Design review of a minibinder against the crossover junction endodeoxyribonuclease RusA

Target sequence, RusA: MAKIDIVIPYPPSVNTYWRAVKGRVIISKRGREYRGAVDYAIRELDISGLPLLKRLRVVIKATMPDRRRRDIDNINKAALDALGYAGIFGDDEQIDDLRIIRGDVLSPGCLDIEITEIE

Starting binder, 88 residues: DIYERIYSLALLYIKRLPGMSEKQVFQILFVIAWAFFQEMKDEEDDDDDDDDDDDDDDDEENMERFRKRYRKVLKRTTKRILEYLKKQ

Modelled complex:
Amino acid sequence: MAKIDIVIPYPPSVNTYWRAVKGRVIISKRGREYRGAVDYAIRELDISGLPLLKRLRVVIKATMPDRRRRDIDNINKAALDALGYAGIFGDDEQIDDLRIIRGDVLSPGCLDIEITEIE
Amino acid sequence: DIYERIYSLALLYIKRLPGMSEKQVFQILFVIAWAFFQEMKDEEDDDDDDDDDDDDDDDEENMERFRKRYRKVLKRTTKRILEYLKKQ
């Protein structure tokens, strides 16, 4: 039924996005800046019917920022955090089908995200 | 100069992602502009500050700096890209 196509910035690395402080994991300044950028981009879309409350299929196609070796599952955590924070979905537990595709290299990179409600 | 750099990069993205909606054109331009903004901040403030407190004022001020610097560029570049796409 609902299908959302979003383009957001390529996220900072997972080691930069989160920070360990006294045995706790908290979001870093770079992580908060990324969340803000994603939130801004999504609000410009003026999508009605958020948050999505059904089961979700999420496909992420990453345009890589450079040719350096990068783990694509590191993209996942930052992107889903930012999307949840922006109010696209209520809880990432809603995601039944997640696909991450490594795309071409083109600086500065981006994530092209397709979110589909299942049934 | 920044305008032309953003426009040129956006064309490369658009050629690789055919069938983009008007909203997606804006998003590509935003992504590119945001990356330039972050690069500029890194050069000015090469302070790897990863333990910041929750300070909503800093986040809002950061986004406002971005808007002030890039709003006109984004508006102008979006219009130019959309005109290009209509001719295709």
């Amino acid at each position: 039924m609902a299908k959302i196509d979003i383009v957001i910035p390529y996220p900072p690395s997972v080691n930069t996005y989160w920070r360990a402080v006294k045995g706790r994991v908290i979001i870093s300044k770079r992580g908060r800046e990324y969340r803000g950028a994603v939130d801004y981009a999504i609000r410009e879309l003026d999508i009605s019917g958020l948050p999505l409350l059904k089961r979700l299929r999420v496909v992420i196609k990453a345009t890589m920022p450079d040719r350096r070796r990068r783990d694509i599952d590191n993209i996942n955590k930052a992107a889903l955090d930012a999307l949840g924070y922006a109010g696209i979905f209520g809880d990432d537990e809603q995601i039944d089908d997640l696909r991450i595709i490594r795309g071409d290299v083109l600086s500065p990179g981006c994530l092209d995200i397709e979110i589909t409600e299942i049934e | 100069d920044i305008y032309e750099r953003i426009y040129s990069l956006a064309l490369l993205y658009i050629k690789r992602l055919p069938g983009m909606s008007e909203k997606q054109v804006f998003q590509i331009l935003f992504v590119i502009a945001w990356a330039f903004f972050q690069e500029m901040k890194d050069e000015e403030d090469d302070d790897d500050d990863d333990d910041d407190d929750d300070d909503d004022d800093d986040d809002e001020e950061n986004m406002e700096r971005f808007r002030k610097r890039y709003r006109k560029v984004l508006k102008r570049t979006t219009k130019r890209i959309l005109e290009y796409l209509k001719k295709q």

The binder's second helix lay across a hydrophobic patch formed by target Val7, Ile8, Pro9, Ala37, Tyr40 and Ala41. Its first helix met the target loop from Leu106 to Gly109, and an aspartate-rich stretch ran past target Arg19, Lys29 and Arg32. All structures and outcomes here are a model's predictions, plausible but untested by experiment. Each design mutated the parent sequence, meaning the best binder up to that point.

The first design changed phenylalanine 30 to valine and aspartate 52 to tryptophan. The phenylalanine had rested on target Pro9, Ala37, Tyr40 and Ala41, and the aspartate had paired with target Arg32. It came out far behind in the prediction. The model could not place the binder reliably. Valine may be too small for this patch, though the lost charge could also have mattered.

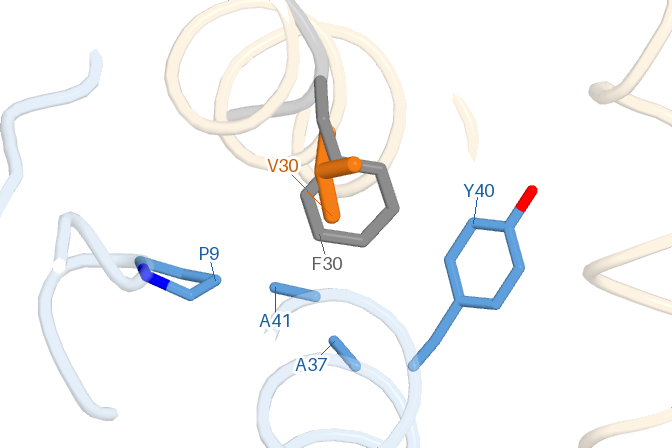
Binder phenylalanine 30 to valine, with the old side chain gray, the new one orange, and target Pro9, Ala37, Tyr40 and Ala41 blue. Here and below, any dashes link polar atoms that lie close in one sampled model; the discussion ignores those that don't recur across predictions.

Phenylalanine 30 to tyrosine was tried with glutamine 38 to arginine and aspartate 51 to histidine. The glutamine had hydrogen-bonded to target Glu33, and the aspartate had grazed target Arg19. By the model, this design was less likely to bind. The tyrosine kept the ring's contacts and bonded to the backbone of target Ala37. The arginine paired with target Glu33 but sat near target Arg30, where repulsion may have outweighed these gains.

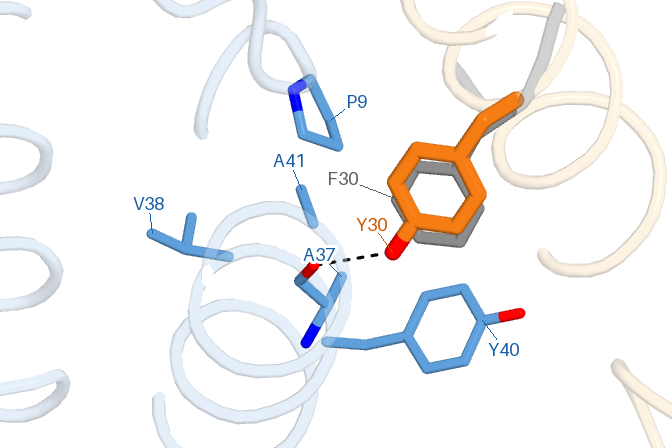
Binder phenylalanine 30 to tyrosine, beside target Pro9, Ala37, Tyr40 and Ala41.

Next came arginine 16 to alanine, valine 31 to alanine and aspartate 53 to proline. The arginine had touched target Asp104 and Leu106, the valine had nestled among target Val7, Ile8, Pro9 and Cys110, and the aspartate had been free. The prediction was about level with the parent sequence. Binder Ala16 made no lasting contact and Ala31 reached only target Pro9, so the contacts do not explain the tolerance.

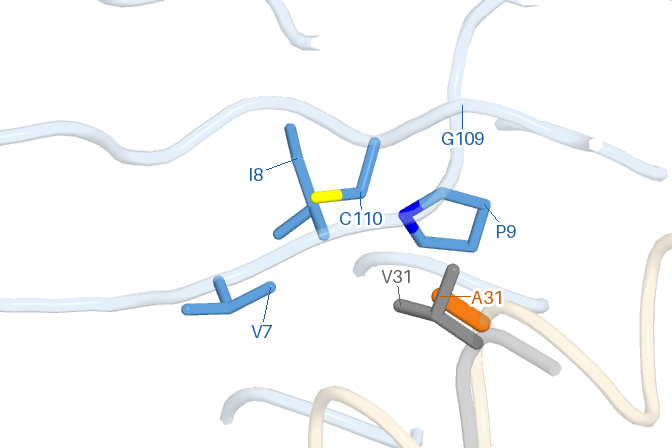
Binder valine 31 to alanine, among target Val7, Ile8, Pro9 and Cys110.

Another design combined tyrosine 13 to leucine, glutamine 27 to glutamate and aspartate 53 to serine. The tyrosine had hydrogen-bonded to the target backbone at Leu106 and Gly109, and the glutamine at Val7. It fell far behind in the prediction. The glutamate preserved the glutamine's contacts, but the leucine lost the loop bonds and the binder shifted. Removing that polar anchor is one plausible cause, and placing a charge against hydrophobic residues is another.

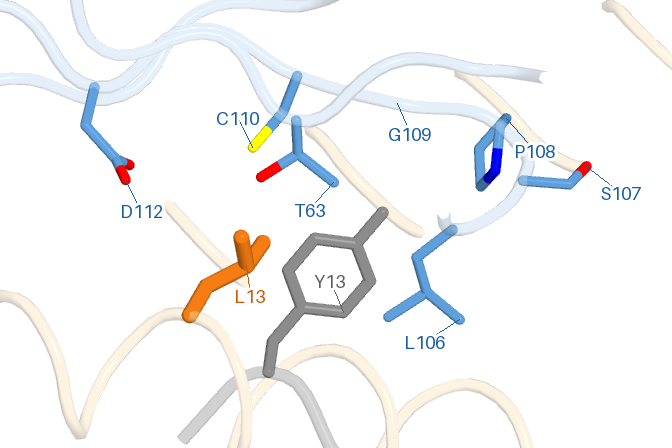
Binder tyrosine 13 to leucine, near target Thr63, Leu106, Gly109 and Cys110.

Lysine 23 to tryptophan and valine 31 to glutamine replaced residues that had touched target Leu45 and the patch around target Ile8, respectively. The model made binding far less likely. No dependable pose emerged, perhaps because a polar amide suited the patch poorly or because the tryptophan was too bulky.

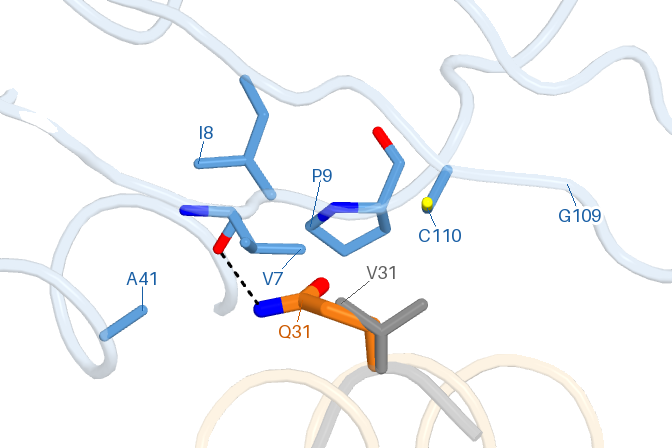
Binder valine 31 to glutamine, among target Val7, Ile8, Pro9 and Cys110.

Glutamine 27 to arginine was joined by phenylalanine 30 to tryptophan and aspartate 51 to tyrosine. The glutamine had fitted against target Ile6, Val7 and Leu45, close to the phenylalanine's patch. This design trailed far behind in the prediction. Its placement was uncertain, and two larger side chains may have crowded the middle of the interface.

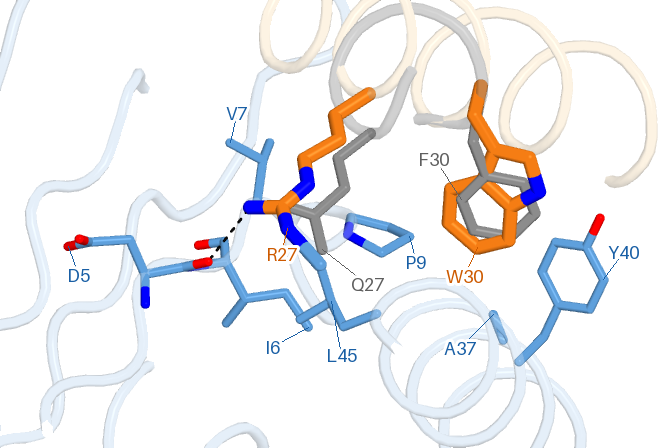
Binder glutamine 27 to arginine and phenylalanine 30 to tryptophan, with target Ile6, Val7, Pro9, Tyr40 and Leu45.

The acidic stretch then received aspartate 42 to asparagine, aspartate 50 to serine and aspartate 59 to glutamate. The first two had brushed target Arg30 and Arg19, while the third had formed a salt bridge with target Arg32. Predicted binding was essentially unchanged. The glutamate lay against target Arg32 and bonded to the backbone of target Gly36, possibly offsetting small losses elsewhere.

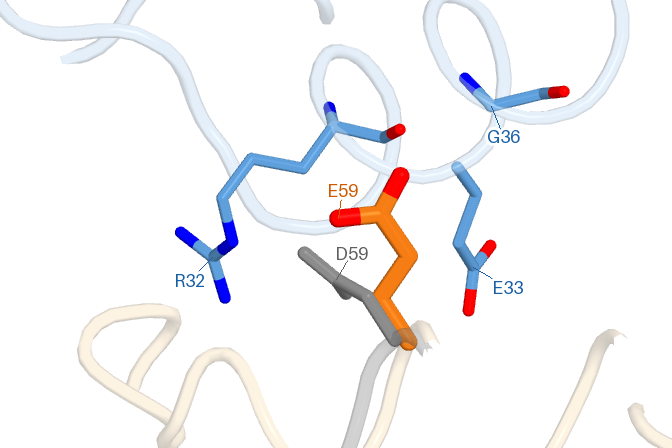
Binder aspartate 59 to glutamate, beside target Arg32, Glu33 and Gly36.

Leucine 12 to phenylalanine came with aspartate 50 to proline. The leucine had leaned on target Leu106, and the aspartate had only skimmed target Arg19. The design was much less likely to bind, by the model. The new ring still met target Leu106 and the proline had no stable partner, leaving the drop unexplained by contacts.

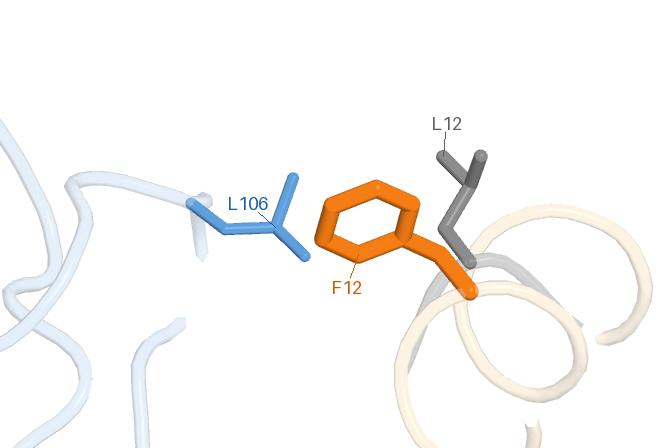
Binder leucine 12 to phenylalanine, next to target Leu106.

Leucine 12 to isoleucine and glutamine 27 to arginine altered the residues facing target Leu106 and Val7. The prediction put this pair far behind. As in the earlier design with binder Arg27, no reliable pose was found, which suggests that a long, charged side chain fits badly there, although it was never tested alone.

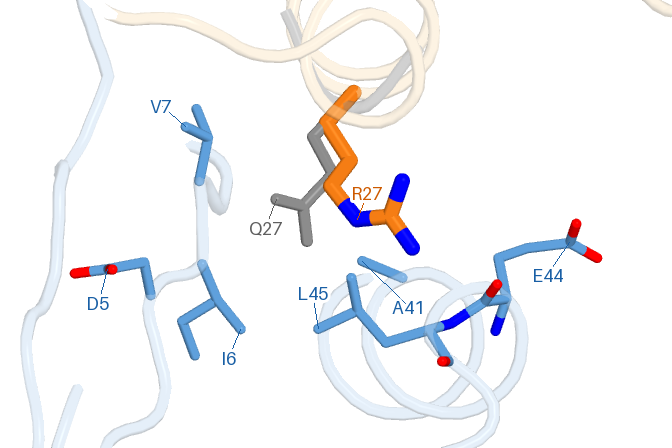
Binder glutamine 27 to arginine, near target Ile6, Val7 and Leu45.

The following design carried tyrosine 13 to histidine, glutamine 24 to lysine and aspartate 56 to glutamate. Only the tyrosine had made steady contact, along the target's Leu106 loop. The design came out ahead in the prediction and became the parent sequence. The histidine bonded to the backbone of target Ser107, the lysine formed salt bridges with target Asp5 and Asp112, and the glutamate reached target Arg32, which binder Asp54 now paired with too. Engaging the target's two aspartates probably helped, but the three mutations share the credit.

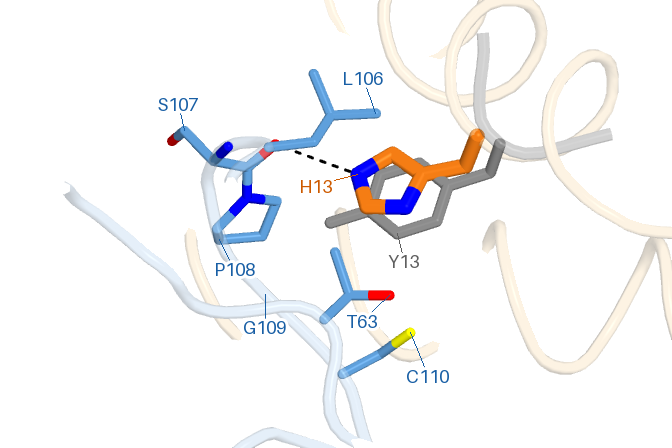
Binder tyrosine 13 to histidine, along target Leu106, Ser107, Pro108 and Gly109.

On this new parent sequence, alanine 10 to leucine was combined with arginine 16 to alanine and valine 31 to alanine. Binder Ala10 had no target partner, Arg16 had paired with target Asp104, and Val31 had filled its hydrophobic patch. The result ranked far behind in the prediction. The binder moved, and its His13 left the target loop. The leucine made no lasting target contact but may have disturbed the binder's own packing.

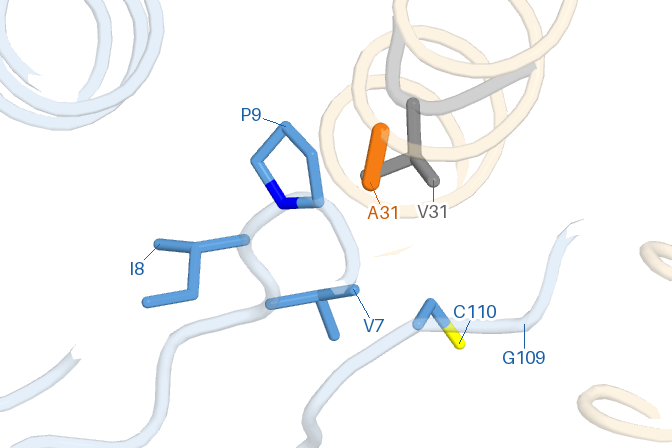
Binder valine 31 to alanine, facing target Val7, Ile8, Pro9 and Cys110.

Valine 31 to alanine was then paired with aspartate 51 to glycine, at a position with no steady contact in this parent sequence. By the model, binding became less likely. The alanine kept target Pro9 but lost target Val7, Ile8 and Cys110. Thinner packing is a reasonable explanation, though its earlier tolerance implies that the cost depends on the surrounding sequence.

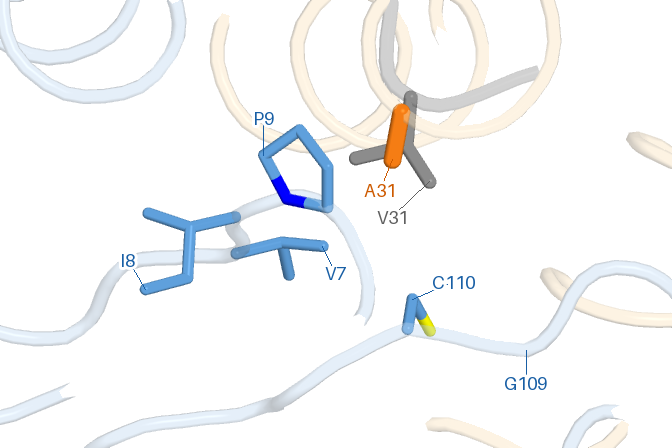
Binder valine 31 to alanine, with target Val7, Ile8, Pro9 and Cys110.

Histidine 13 to threonine and aspartate 52 to tryptophan replaced the partners of the target's Ser107 backbone and Arg19. This design came out behind in the prediction. The threonine hardly reached target Leu106, and the tryptophan only grazed target Arg19. Losing both a hydrogen bond and charge pairing probably contributed.

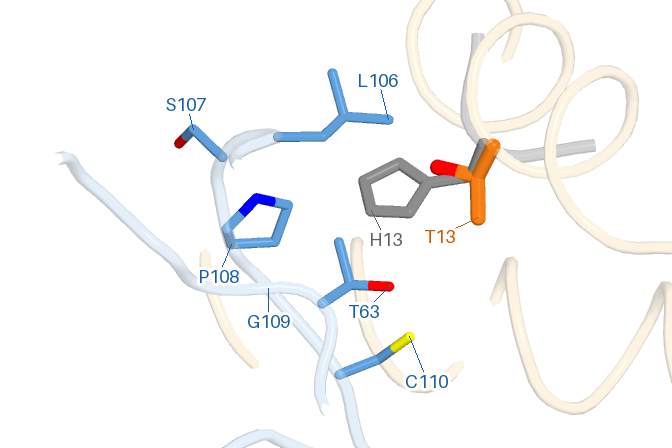
Binder histidine 13 to threonine, near target Leu106, Ser107 and Gly109.

Leucine 9 to lysine was tried with lysine 23 to methionine. The leucine had just reached target Ser107, while the old lysine had lain on target Leu45 and bonded to its backbone. The model found this design more likely to bind, and both mutations entered the parent sequence. Binder Lys9 hydrogen-bonded to target Ser107, Met23 stayed against target Leu45, and His13 gained contact with target Gly109. A firmer hold on the loop may explain the gain, although neither mutation was isolated.

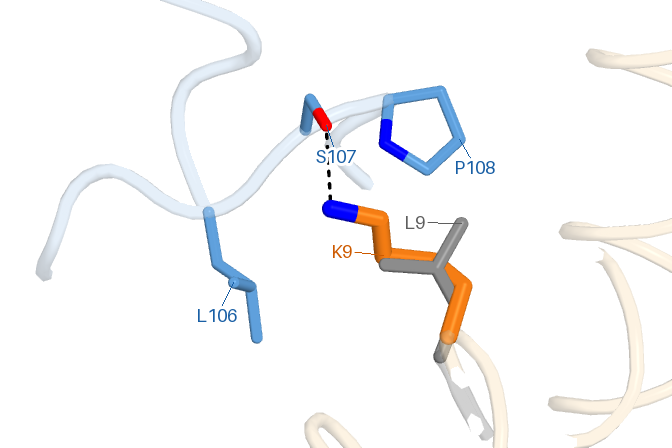
Binder leucine 9 to lysine, beside target Leu106, Ser107 and Pro108.

Glutamate 4 to aspartate accompanied aspartate 51 to glycine. The glutamate had no target partner, whereas binder Asp51 now formed a salt bridge with target Arg19. The prediction hardly moved. Neither new residue held a contact, suggesting that this bridge was dispensable.

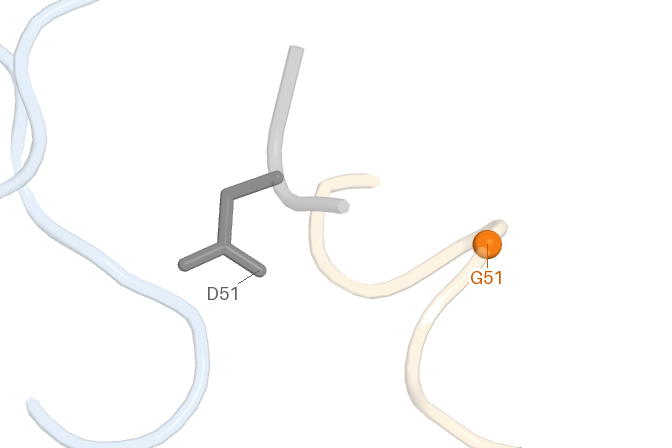
Binder aspartate 51 to glycine, with the old binder laid onto the new pose and no target residue near enough to draw.

Another design made isoleucine 2 to methionine, aspartate 47 to arginine and aspartate 54 to valine. Of these, only binder Asp54 had a steady partner, target Arg32. It fell behind in the prediction. The valine touched that arginine without balancing its charge, binder Arg47 approached target Lys29, and binder Lys9 lost its hydrogen bond. A poorer charge match to this basic surface seems a likely cause.

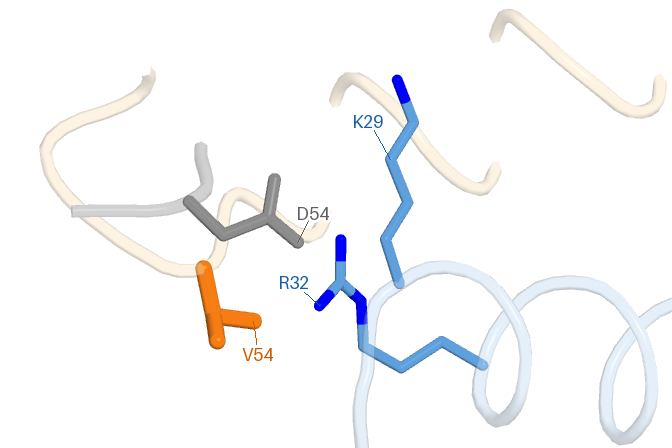
Binder aspartate 54 to valine, near target Lys29 and Arg32.

Valine 31 to alanine, aspartate 51 to glycine and aspartate 54 to valine were also combined. The old residues had met the target's hydrophobic patch, Arg19 and Arg32, respectively. Binding was far less likely, by the model. The alanine touched only target Pro9 and both salt bridges disappeared, so the losses in packing and charge may have added up.

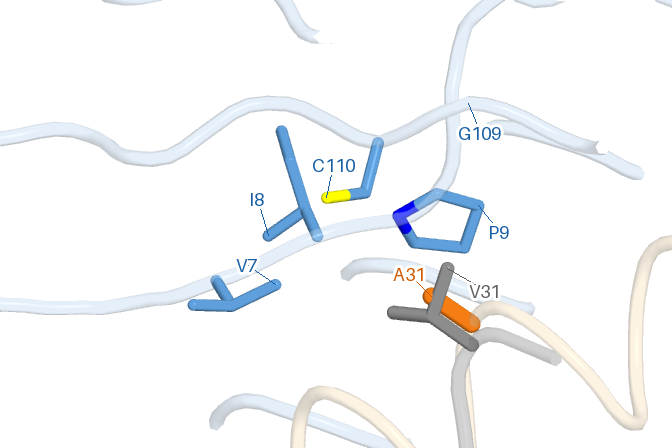
Binder valine 31 to alanine, opposite target Val7, Ile8, Pro9 and Cys110.

The best design carried leucine 9 to lysine, tyrosine 13 to histidine, lysine 23 to methionine, glutamine 24 to lysine and aspartate 56 to glutamate. It came out far ahead of the start in the prediction, with a confidently modelled interface.

Its sequence: DIYERIYSKALLHIKRLPGMSEMKVFQILFVIAWAFFQEMKDEEDDDDDDDDDDDEDDDEENMERFRKRYRKVLKRTTKRILEYLKKQ

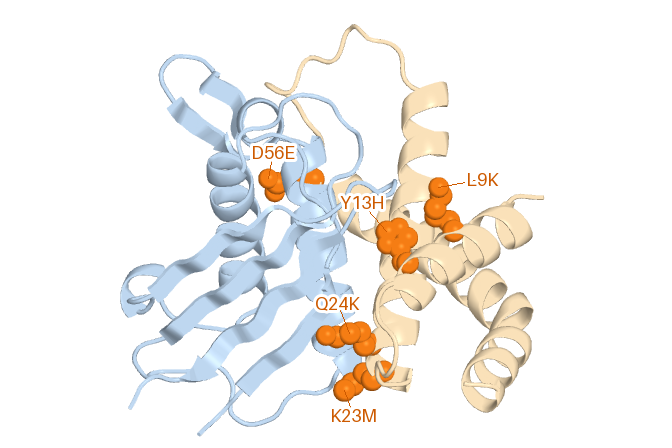
The whole final complex, with the target pale blue, the binder pale orange and the side chains that differ from the start as orange spheres.

The predictions favored a closely fitted core, with binder Gln27 bonding to the backbone of target Val7, Phe30 covering target Ala37, Tyr40 and Ala41, and Val31 filling the patch around target Ile8. At the target's Leu106 loop, they favored binder Leu12 and hydrogen-bonding side chains with enough reach, such as Lys9 and His13. The preferred edges had binder Lys24 between target Asp5 and Asp112, Met23 on target Leu45, and acidic residues at binder positions 54, 56 and 59 near target Arg32. Designs fared worse in the model with arginine at binder position 27, glutamine and usually alanine at 31, leucine or threonine at 13, the replacements tried at 12 and 30, or new positive charge near target Lys29 and Arg30. Because every design combined mutations, each of these preferences remains an inference.